The target was a DUF370 domain-containing protein from Clostridia, possibly a single domain of it: MYVHLGGNVVVPDDEIIAVFNIDVKSSKDTSEFLRIAEEEGFIVKISDDNIKSFVITERNKKSIIYISPISSYTIIKRALKYSE

The starting binder was an antibody Fv: VH: EVQLVESGGGLVQPGGSLRLSCAASGFNVKYNEIHWVRQAPGKGLEWVAYINLLVDSIYYADSVKGRFTISADTSKNTAYLQMNSLRAEDTAVYYCARAQLPPEPGKRYLAYWGQGTLVTVSS VL: DIQMTQSPSSLSASVGDRVTITCRASQSISSYLAWYQQKPGKAPKLLIYSASSLQSGVPSRFSGSRSGTDFTLTISSLQPEDFATYYCQQYNSYPRTFGQGTKVEIK

Backbone model:
């Protein structure tokens, strides 16, 4: 039921909406989305460095975006393992 | 250990230009937000600008917009403040600082500061 | 722009005194308020973030509180090293803005 996102952070797999590789932030739409999320205070930065992914979660209409040192591939594999 | 070291301050005439550097260690400027804050002699603190390369965001205080340019060089792990058309009221100690997010969802506050570099604009 | 009105501008106190400094925001800033200490010739040092959260390494005699748009920094028992100038800063909106400062001096 829980997916490890790095550090001491775990989230329920059913709260994960999307997982993005850090390099996708170069897309104009992705950068604008993240900028707005930061201004609204929705960001949790798990690590200050070695950032590999962004994880969008939602619970009870509340969004939290995790900036994670774990690759998007690894996070997706962890989430799919639990859905089986 | 997080450290920031400012350099490039000095004496300059009105209308002149100066470039400040903020050399960072213990973190990557590529993934972090760097601010400049200034303090005129005997006065309070005034926020100047930030750069956030992670989300491609730059913002300036109205008092410096159009005259100052903030930038960064990730290969040198250094942020810069290019100051043009300098005025007497720009005389201040200039600090660079790294913004921090709290452990819960929230907004950035200035947790780590450099030692400052003095800019004097005088005839 | 959000204005931060800090009071008093200065105060004189003795070691052991309880010191209270206030900061009022011109509009709601939620709890996005930080307190800084600055000694002459030094950079500001973060004391409090999120209105009431103590920064790591800051002595527990420092505390922060919020009531609406009014924020308070309290030093429960003033120490010799606490004689400094204190600033509040809102970080709800850009531009970030500071209070004008409160100088705490030896009586």
């Amino acid at each position: 039921m829980y997916v490890h996102l790095g550090g001491n952070v775990v989230v329920p797999d059913d709260e994960i909406i999307a997982v993005f590789n850090i390099d996708v932030k170069s897309s104009k739409d992705t950068s604008e989305f993240l900028r707005i999320a930061e201004e609204e205070g929705f960001i949790v930065k798990i690590s200050d460095d070695n950032i590999k992914s962004f994880v969008i979660t939602e619970r009870n209409k509340k969004s939290i975006i995790y900036i994670s040192p774990i690759s998007s591939y690894t996070i997706i594999k962890r989430a799919l393992k639990y859905s089986e | 250990e997080v450290q920031l070291v400012e350099s490039g301050g000095g004496l300059v005439q009105p209308g002149g230009s100066l470039r400040l550097s903020c050399a960072a260690s213990g973190f990557n400027v590529k993934y972090n937000e760097i601010h400049w804050v200034r303090q005129a002699p005997g006065k309070g603190l005034e926020w100047v600008a930030y750069i956030n390369l992670l989300v491609d965001s730059i913002y300036y205080a109205d008092s410096v917009k159009g005259r100052f340019t903030i930038s960064a060089d990730t290969s040198k792990n250094t942020a810069y403040l290019q100051m043009n058309s300098l005025r007497a009221e720009d005389t201040a100690v200039y600090y660079c600082a790294r913004a921090q997010l709290p452990p819960e969802p929230g907004k950035r506050y200035l947790a780590y500061w450099g030692q400052g570099t003095l800019v004097t604009v005088s005839s | 722009d959000i204005q931060m009105t800090q009071s008093p501008s200065s105060l004189s106190a003795s070691v052991g005194d309880r010191v209270t400094i206030t900061c009022r925001a011109s509009q709601s800033i939620s709890s996005y308020l930080a307190w800084y200490q600055q000694k002459p010739g030094k950079a500001p040092k973060l004391l409090i973030y999120s209105a009431s959260s103590l920064q790591s390494g800051v002595p527990s005699r420092f505390s922060g509180s919020r009531s609406g748009t009014d924020f308070t920094l309290t030093i429960s028992s003033l120490q010799p090293e606490d004689f400094a100038t204190y600033y509040c800063q809102q970080y709800n909106s850009y531009p970030r803005t500071f209070g004008q400062g409160t100088k705490v001096e030896i009586k």

Residues are numbered sequentially along each chain, with H: and L: marking the heavy and light chains and target residues left unprefixed. All structures and binding outcomes were computational estimates, and none was measured.

The site comprised a helical face bearing L34, R35, E38 and E39, a strand from I43 to K45, and a loop containing D48, D49 and I51. In the starting model, heavy-chain CDR-H1 met K45 and the loop, CDR-H2 lay against the helical face, and CDR-H3 reached across the strand.

## Variant 1

The first variant was H:N32→E/H:L54→M/H:P105→L. Originally, H:N32 hydrogen-bonded to K45 and the D48 backbone, H:L54 rested on K25, and H:P105 lay against V44 and I64. Together, the swaps left predicted affinity about the same, and the starting design was kept.

H:E32 formed a salt bridge with K45, H:M54 reached target residues I22, F54 and I67, and H:L105 added F42. Losses elsewhere, including the salt bridge from H:R98 to D48, may have offset these gains.

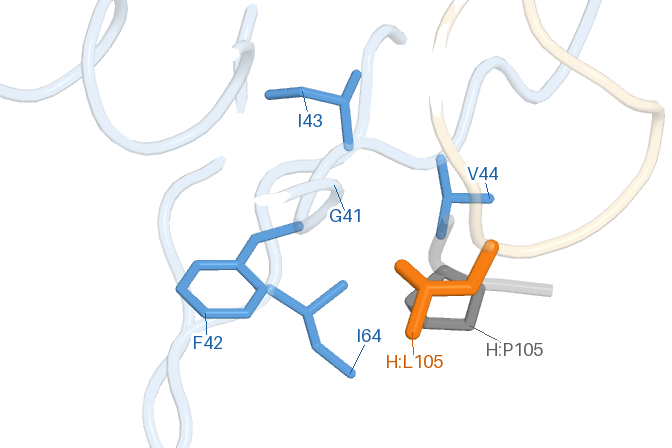
H:P105→L beside F42, V44 and I64, with the old side chain in gray, the new one in orange and target residues in blue. Each close-up shows one of several predicted models, with close polar atoms joined by dashes; the discussion ignores those that don't recur across predictions.

## Variant 2

H:Y31→W/H:L101→S replaced a tyrosine lying against D49 and I51 and a leucine touching I43 and K45. The pair amounted to a predicted upgrade to binding and gave the best design so far.

H:W31 kept the backbone hydrogen bond to K45 and extended to I22, whereas H:S101 only grazed K45. H:G106 gained a backbone bond with I43, H:P105 reached F42, and H:Y59 bonded to E39. The larger ring may have buried more surface, or the small serine may have let CDR-H3 settle against the strand.

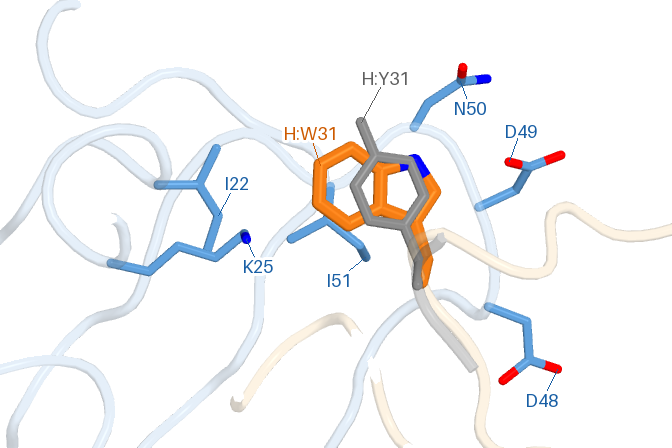
H:Y31→W beside I22, D49 and I51.

## Variant 3

H:L53→H/H:V55→T made CDR-H2 more polar. H:L53 had scarcely reached K25, while H:V55 contacted L34 and R35 and bonded to S31 through its backbone. With these swaps, the modelled interaction roughly matched that of the best design so far, and neither was retained.

H:H53 remained peripheral. H:T55, similar in shape to valine, preserved the packing and hydrogen-bonded to E38, which perhaps only repaid the cost of removing water from its hydroxyl.

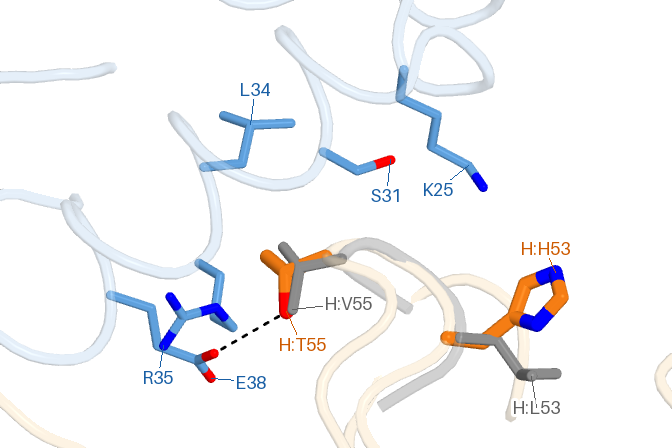
H:L53→H/H:V55→T near K25, L34, R35 and E38.

## Variant 4

H:F27→L/H:W31→R removed two aromatic rings, the first at the fringe of D49 and the second against I22, D49 and I51. The combination was a large setback for predicted binding and was discarded.

No reliable pose emerged. Arginine might seem suited to an acidic loop, but it was plausibly a poor substitute for a ring resting on isoleucines. Losing H:F27 may also have disturbed CDR-H1.

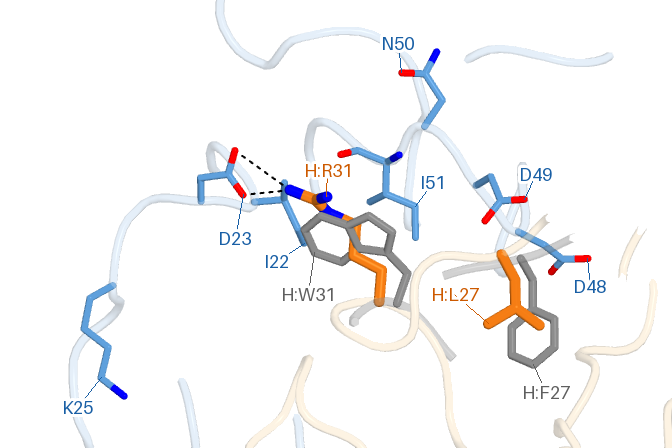
H:F27→L/H:W31→R near I22, D49 and I51.

## Variant 5

H:W31→Y/H:E33→D restored tyrosine where tryptophan touched I22, D49 and I51, and shortened a glutamate lying near the like-charged E38. With both in the sequence, computed affinity was essentially unchanged, so variant 2 stood.

H:Y31 retained I51 and the backbone bond to K45, and H:D33 remained near E38. CDR-H3 lost its F42 contact and its backbone bond with I43. Either aromatic residue therefore appeared acceptable at H:31, although compensation by H:D33 could not be excluded.

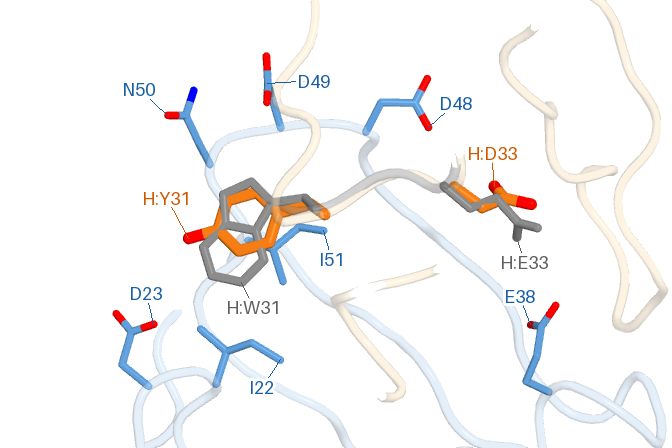
H:W31→Y/H:E33→D near I22, E38 and I51.

## Variant 6

In H:N32→F/H:S57→E/H:S101→I, the asparagine had bonded to K45 and the D48 backbone, H:S57 had rested on R35, and H:S101 had brushed K45. This variant was predicted to bind far worse and was dropped.

The complex could not be modelled with confidence. Bulky nonpolar groups at H:32 and H:101 may have crowded K45 and deprived it of a polar partner, outweighing any attraction between H:E57 and R35.

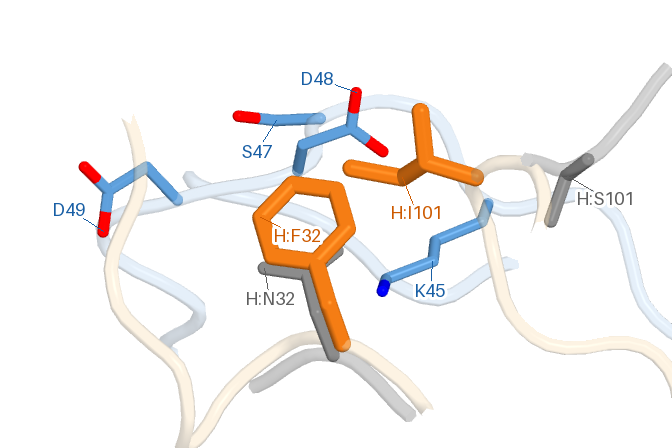
H:N32→F/H:S101→I laid onto the earlier design's pose, near K45 and D48.

## Variant 7

H:F27→M/H:W31→E/H:E33→T changed the phenylalanine bordering D49, the tryptophan on I22, D49 and I51, and the glutamate near E38. Within the binder, these swaps sharply decreased predicted affinity and were not kept.

The binder had no dependable placement. Glutamate at H:31 would exchange aromatic packing for a negative charge beside D49, a likely penalty even if H:T33 relieved repulsion from E38.

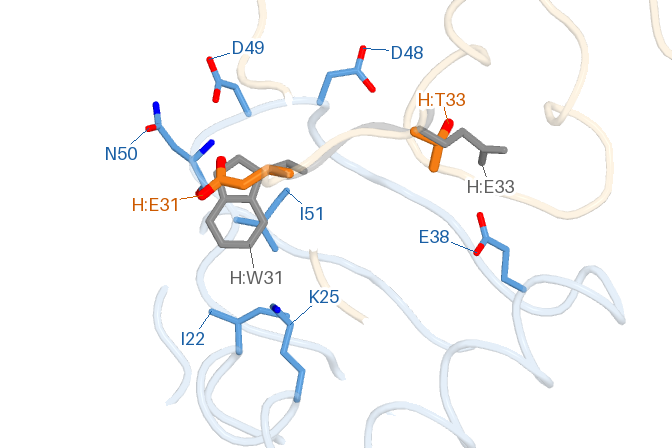
H:W31→E/H:E33→T superimposed on the earlier design's pose, near I22, E38, D49 and I51.

## Variant 8

H:W31→Y/H:E33→D/H:V55→I repeated the swaps of variant 5, near I51 and E38, and enlarged the valine on L34 and R35. The set was about neutral for modelled binding, leaving variant 2 in place.

H:Y31 lay against D49 and I51, H:D33 made no persistent contact, and H:I55 touched L34 and E38. Together with variant 3, this suggested that H:55 accepted several β-branched side chains.

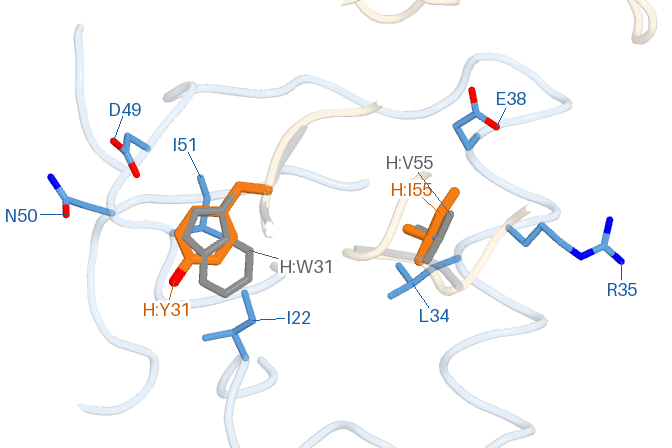
H:W31→Y/H:V55→I near L34, E38, D49 and I51.

## Variant 9

H:N28→S/H:N32→D/H:P103→D altered the asparagine bonded to K45 and D48, along with H:N28 and H:P103, which only skimmed D49 and V44, respectively. Carrying these swaps, the binder formed a stronger predicted interaction than variant 2 and became the best design so far.

H:D32 made a salt bridge with K45, despite lying near D48, and H:S28 bonded backbone to backbone with D48. H:D103 stayed marginal. Elsewhere, H:Y50 bonded to E38, and H:L54 moved from K25 to K45 and I67. Charge pairing with K45 plausibly helped, but it was not isolated, and a similar bridge in variant 1 had brought no net gain.

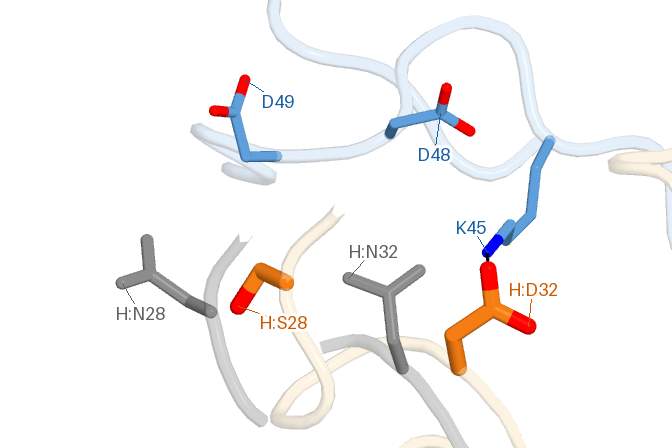
H:N28→S/H:N32→D beside K45, D48 and D49.

## Variant 10

Before H:F27→W/H:P102→L/H:P105→L, the phenylalanine rested on D48, H:P102 shared a backbone bond with K45, and H:P105 contacted V44 and I64. Introduced together, the swaps improved predicted binding, making this the best design so far.

H:W27 stayed on D48, H:L102 lay along K45, S47 and D48, and H:L105 added F42. The backbones of K45 and I43 gained hydrogen bonds to the H:D103 backbone and to H:R108, respectively, while H:S101 lost a bond to D48. Replacing rigid prolines may have let CDR-H3 follow the strand while covering more surface, although H:L105 had also appeared in the neutral variant 1.

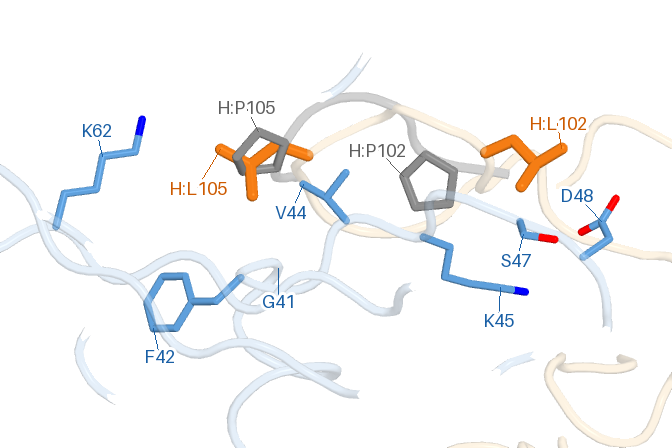
H:P102→L/H:P105→L along F42, V44, K45, S47 and D48.

## Variant 11

H:W31→Y/H:L105→P/H:R108→T affected the ring on I22 and I51, the leucine on F42, V44 and I64, and the arginine bonded to the I43 backbone. Once these swaps were present, expected affinity was far lower, and variant 10 was retained.

No trustworthy complex was obtained. Because tyrosine had been tolerated at H:31, the CDR-H3 swaps were the likelier cause, perhaps because threonine could not reach I43 and proline stiffened the loop.

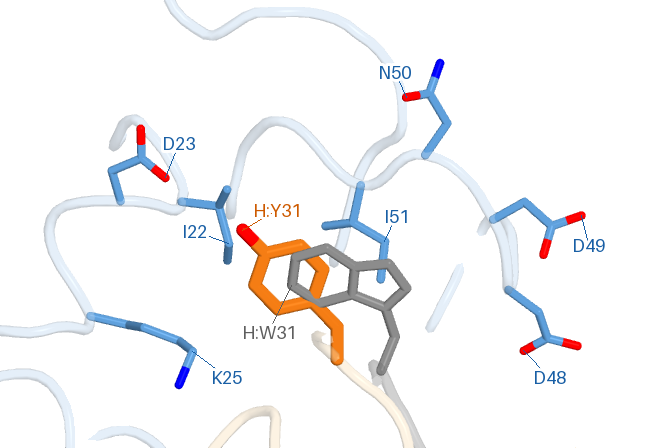
H:W31→Y near I22, D49 and I51.

## Variant 12

H:E104→D/H:L105→I shortened a glutamate at the edge of I43 and V44 and reshaped the leucine on F42, V44 and I64. The variant was computed to bind worse and was set aside.

Both new residues kept the same neighbours, so the contacts did not explain the decline. An effect on loop conformation was possible.

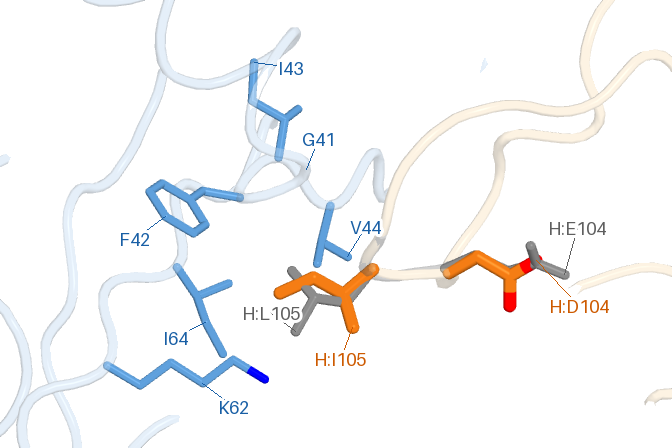
H:E104→D/H:L105→I beside F42, I43, V44 and I64.

## Variant 13

H:L102→K/H:K107→E/H:R108→H replaced the leucine along K45, S47 and D48, the lysine against E40, and the arginine bonded to I43. The change greatly decreased predicted affinity and was rejected.

With the pose unresolved, the cause could only be inferred. H:K102 would face K45 and H:E107 would face E40, bringing like charges together, while histidine might fall short of the I43 backbone.

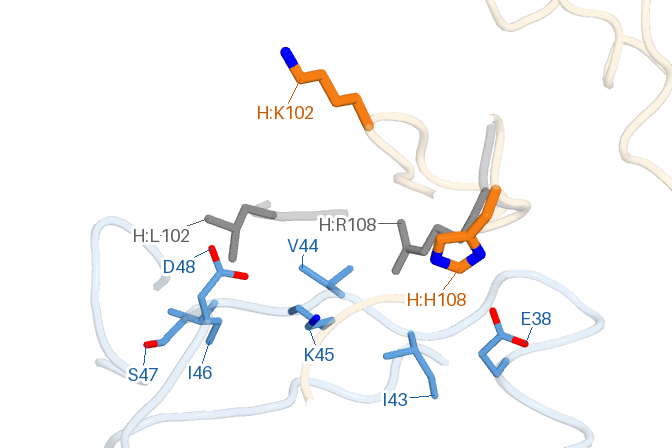
H:L102→K/H:R108→H placed on the earlier design's pose, near E38, I43, K45 and D48.

## Variant 14

In H:V55→T/H:R98→K/H:S101→E, the valine had touched L34, R35 and E38, the arginine had paired with D48 close to K45, and the serine had hydrogen-bonded to K45. The result was a predicted downgrade to binding, so variant 10 stood.

H:T55 preserved the packing and H:E101 gained a salt bridge with K45, but H:K98 had no stable target contact and H:W27 left D48. The lost hold on D48 probably outweighed the new bridge, suggesting that arginine's reach and geometry mattered beyond its charge.

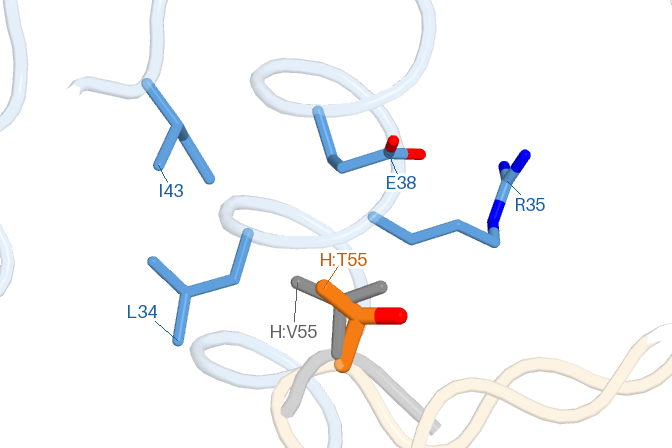
H:V55→T beside L34, R35 and E38.

## Variant 15

H:S28→G/H:Y59→F/H:R98→N altered a serine lightly touching D48 and D49, a tyrosine that lay on E39 and bonded to it, and the arginine paired with D48. The modelled interaction was far weaker than that of the best design so far, and the swaps were dropped.

No convincing binding orientation was found. Losing the D48 salt bridge and the tyrosine hydroxyl could both have contributed, as could added flexibility from glycine.

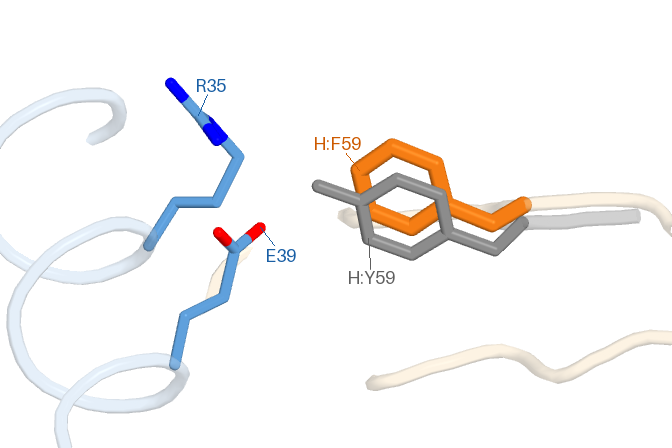
H:Y59→F overlaid on the earlier design's pose, beside R35 and E39.

## Variant 16

H:L54→M/H:R98→T exchanged the leucine on K45 and I67 and the arginine bridging to D48. The pair was a severe setback for computed binding and was not carried forward.

The model gave no credible pose. Methionine at H:54 had occurred in the neutral variant 1, which pointed tentatively to H:T98, a short, uncharged residue unable to form the salt bridge.

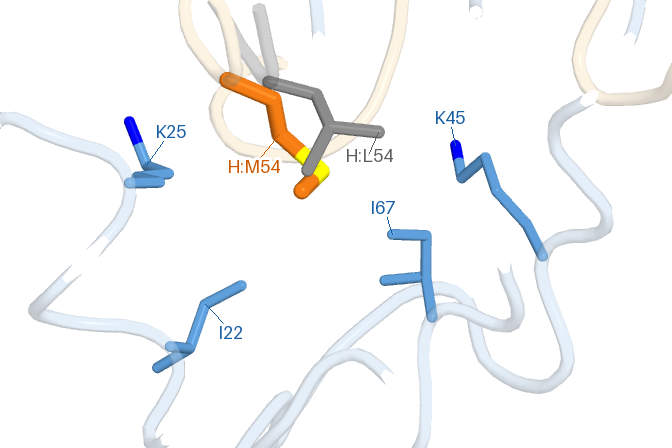
H:L54→M laid onto the earlier design's pose, near I22, K25, K45 and I67.

## Variant 17

H:W27→F/H:W31→Y/H:R108→D reduced the ring on D48 and the ring on I22 and I51, and reversed the charge of the residue bonded to I43. With these in place, predicted affinity was much lower, and variant 10 was kept.

The new contacts could not be established. Both smaller rings had served in earlier designs, making H:D108 the main suspect, since it might lose the I43 bond and be repelled by nearby E38.

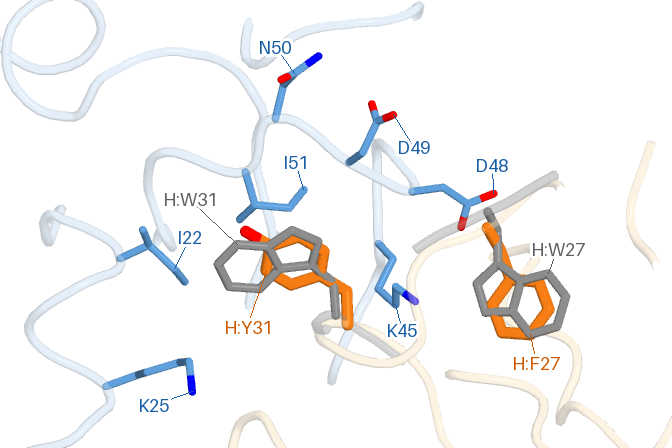
H:W27→F/H:W31→Y superimposed on the earlier design's pose, near I22, D48 and I51.

## Variant 18

H:N52→S/H:D56→H/H:L102→T changed an asparagine grazing E38, an aspartate bordering K25 and S31, and the leucine along K45, S47 and D48. This variant was expected to bind far worse and was discarded.

Its position on the target was uncertain. A short, β-branched threonine may have fitted poorly at H:102, though the CDR-H2 swaps could also have reshaped their own loop.

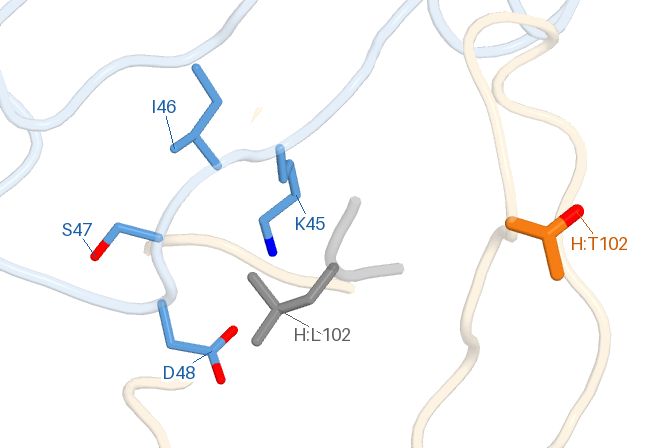
H:L102→T placed on the earlier design's pose, beside K45, S47 and D48.

## The resulting design and the target's preferences

The best design overall was variant 10: VH: EVQLVESGGGLVQPGGSLRLSCAASGWSVKWDEIHWVRQAPGKGLEWVAYINLLVDSIYYADSVKGRFTISADTSKNTAYLQMNSLRAEDTAVYYCARAQSLDELGKRYLAYWGQGTLVTVSS VL: DIQMTQSPSSLSASVGDRVTITCRASQSISSYLAWYQQKPGKAPKLLIYSASSLQSGVPSRFSGSRSGTDFTLTISSLQPEDFATYYCQQYNSYPRTFGQGTKVEIK

It carried H:F27→W/H:N28→S/H:Y31→W/H:N32→D in CDR-H1 and H:L101→S/H:P102→L/H:P103→D/H:P105→L in CDR-H3. Its predicted binding was far better than that of the starting design, although the interface was modelled with only moderate confidence.

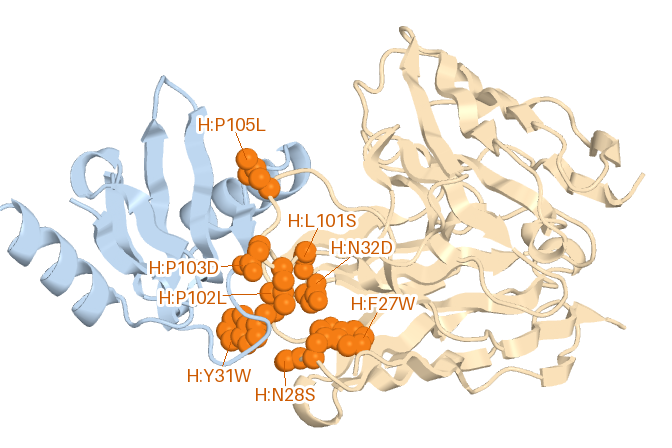
The whole final complex, with the target in pale blue, the binder in pale orange and side chains that differ from the start as orange spheres.

The predictions favored a heavy-chain interface centred on K45 and D48, with aspartate at H:32 and serine at H:101 engaging K45, and arginine at H:98 pairing with D48. Along the strand, they favored leucine at H:102, leucine at H:105 over F42, V44 and I64, and arginine at H:108 reaching the I43 backbone. Aromatic residues suited H:27 and H:31, with no clear preference between tryptophan and tyrosine at the latter. On the helical face, H:55 tolerated several β-branched residues, while H:Y50 and H:Y59 supplied hydrogen bonds to E38 and E39.

The predictions disfavored every variant that replaced H:R98 or H:R108, as well as those that removed the rings at H:27 and H:31, put bulky nonpolar groups at both H:32 and H:101, or set like charges against K45 and E40. Because the swaps always came in groups, these preferences remained inferences about individual positions.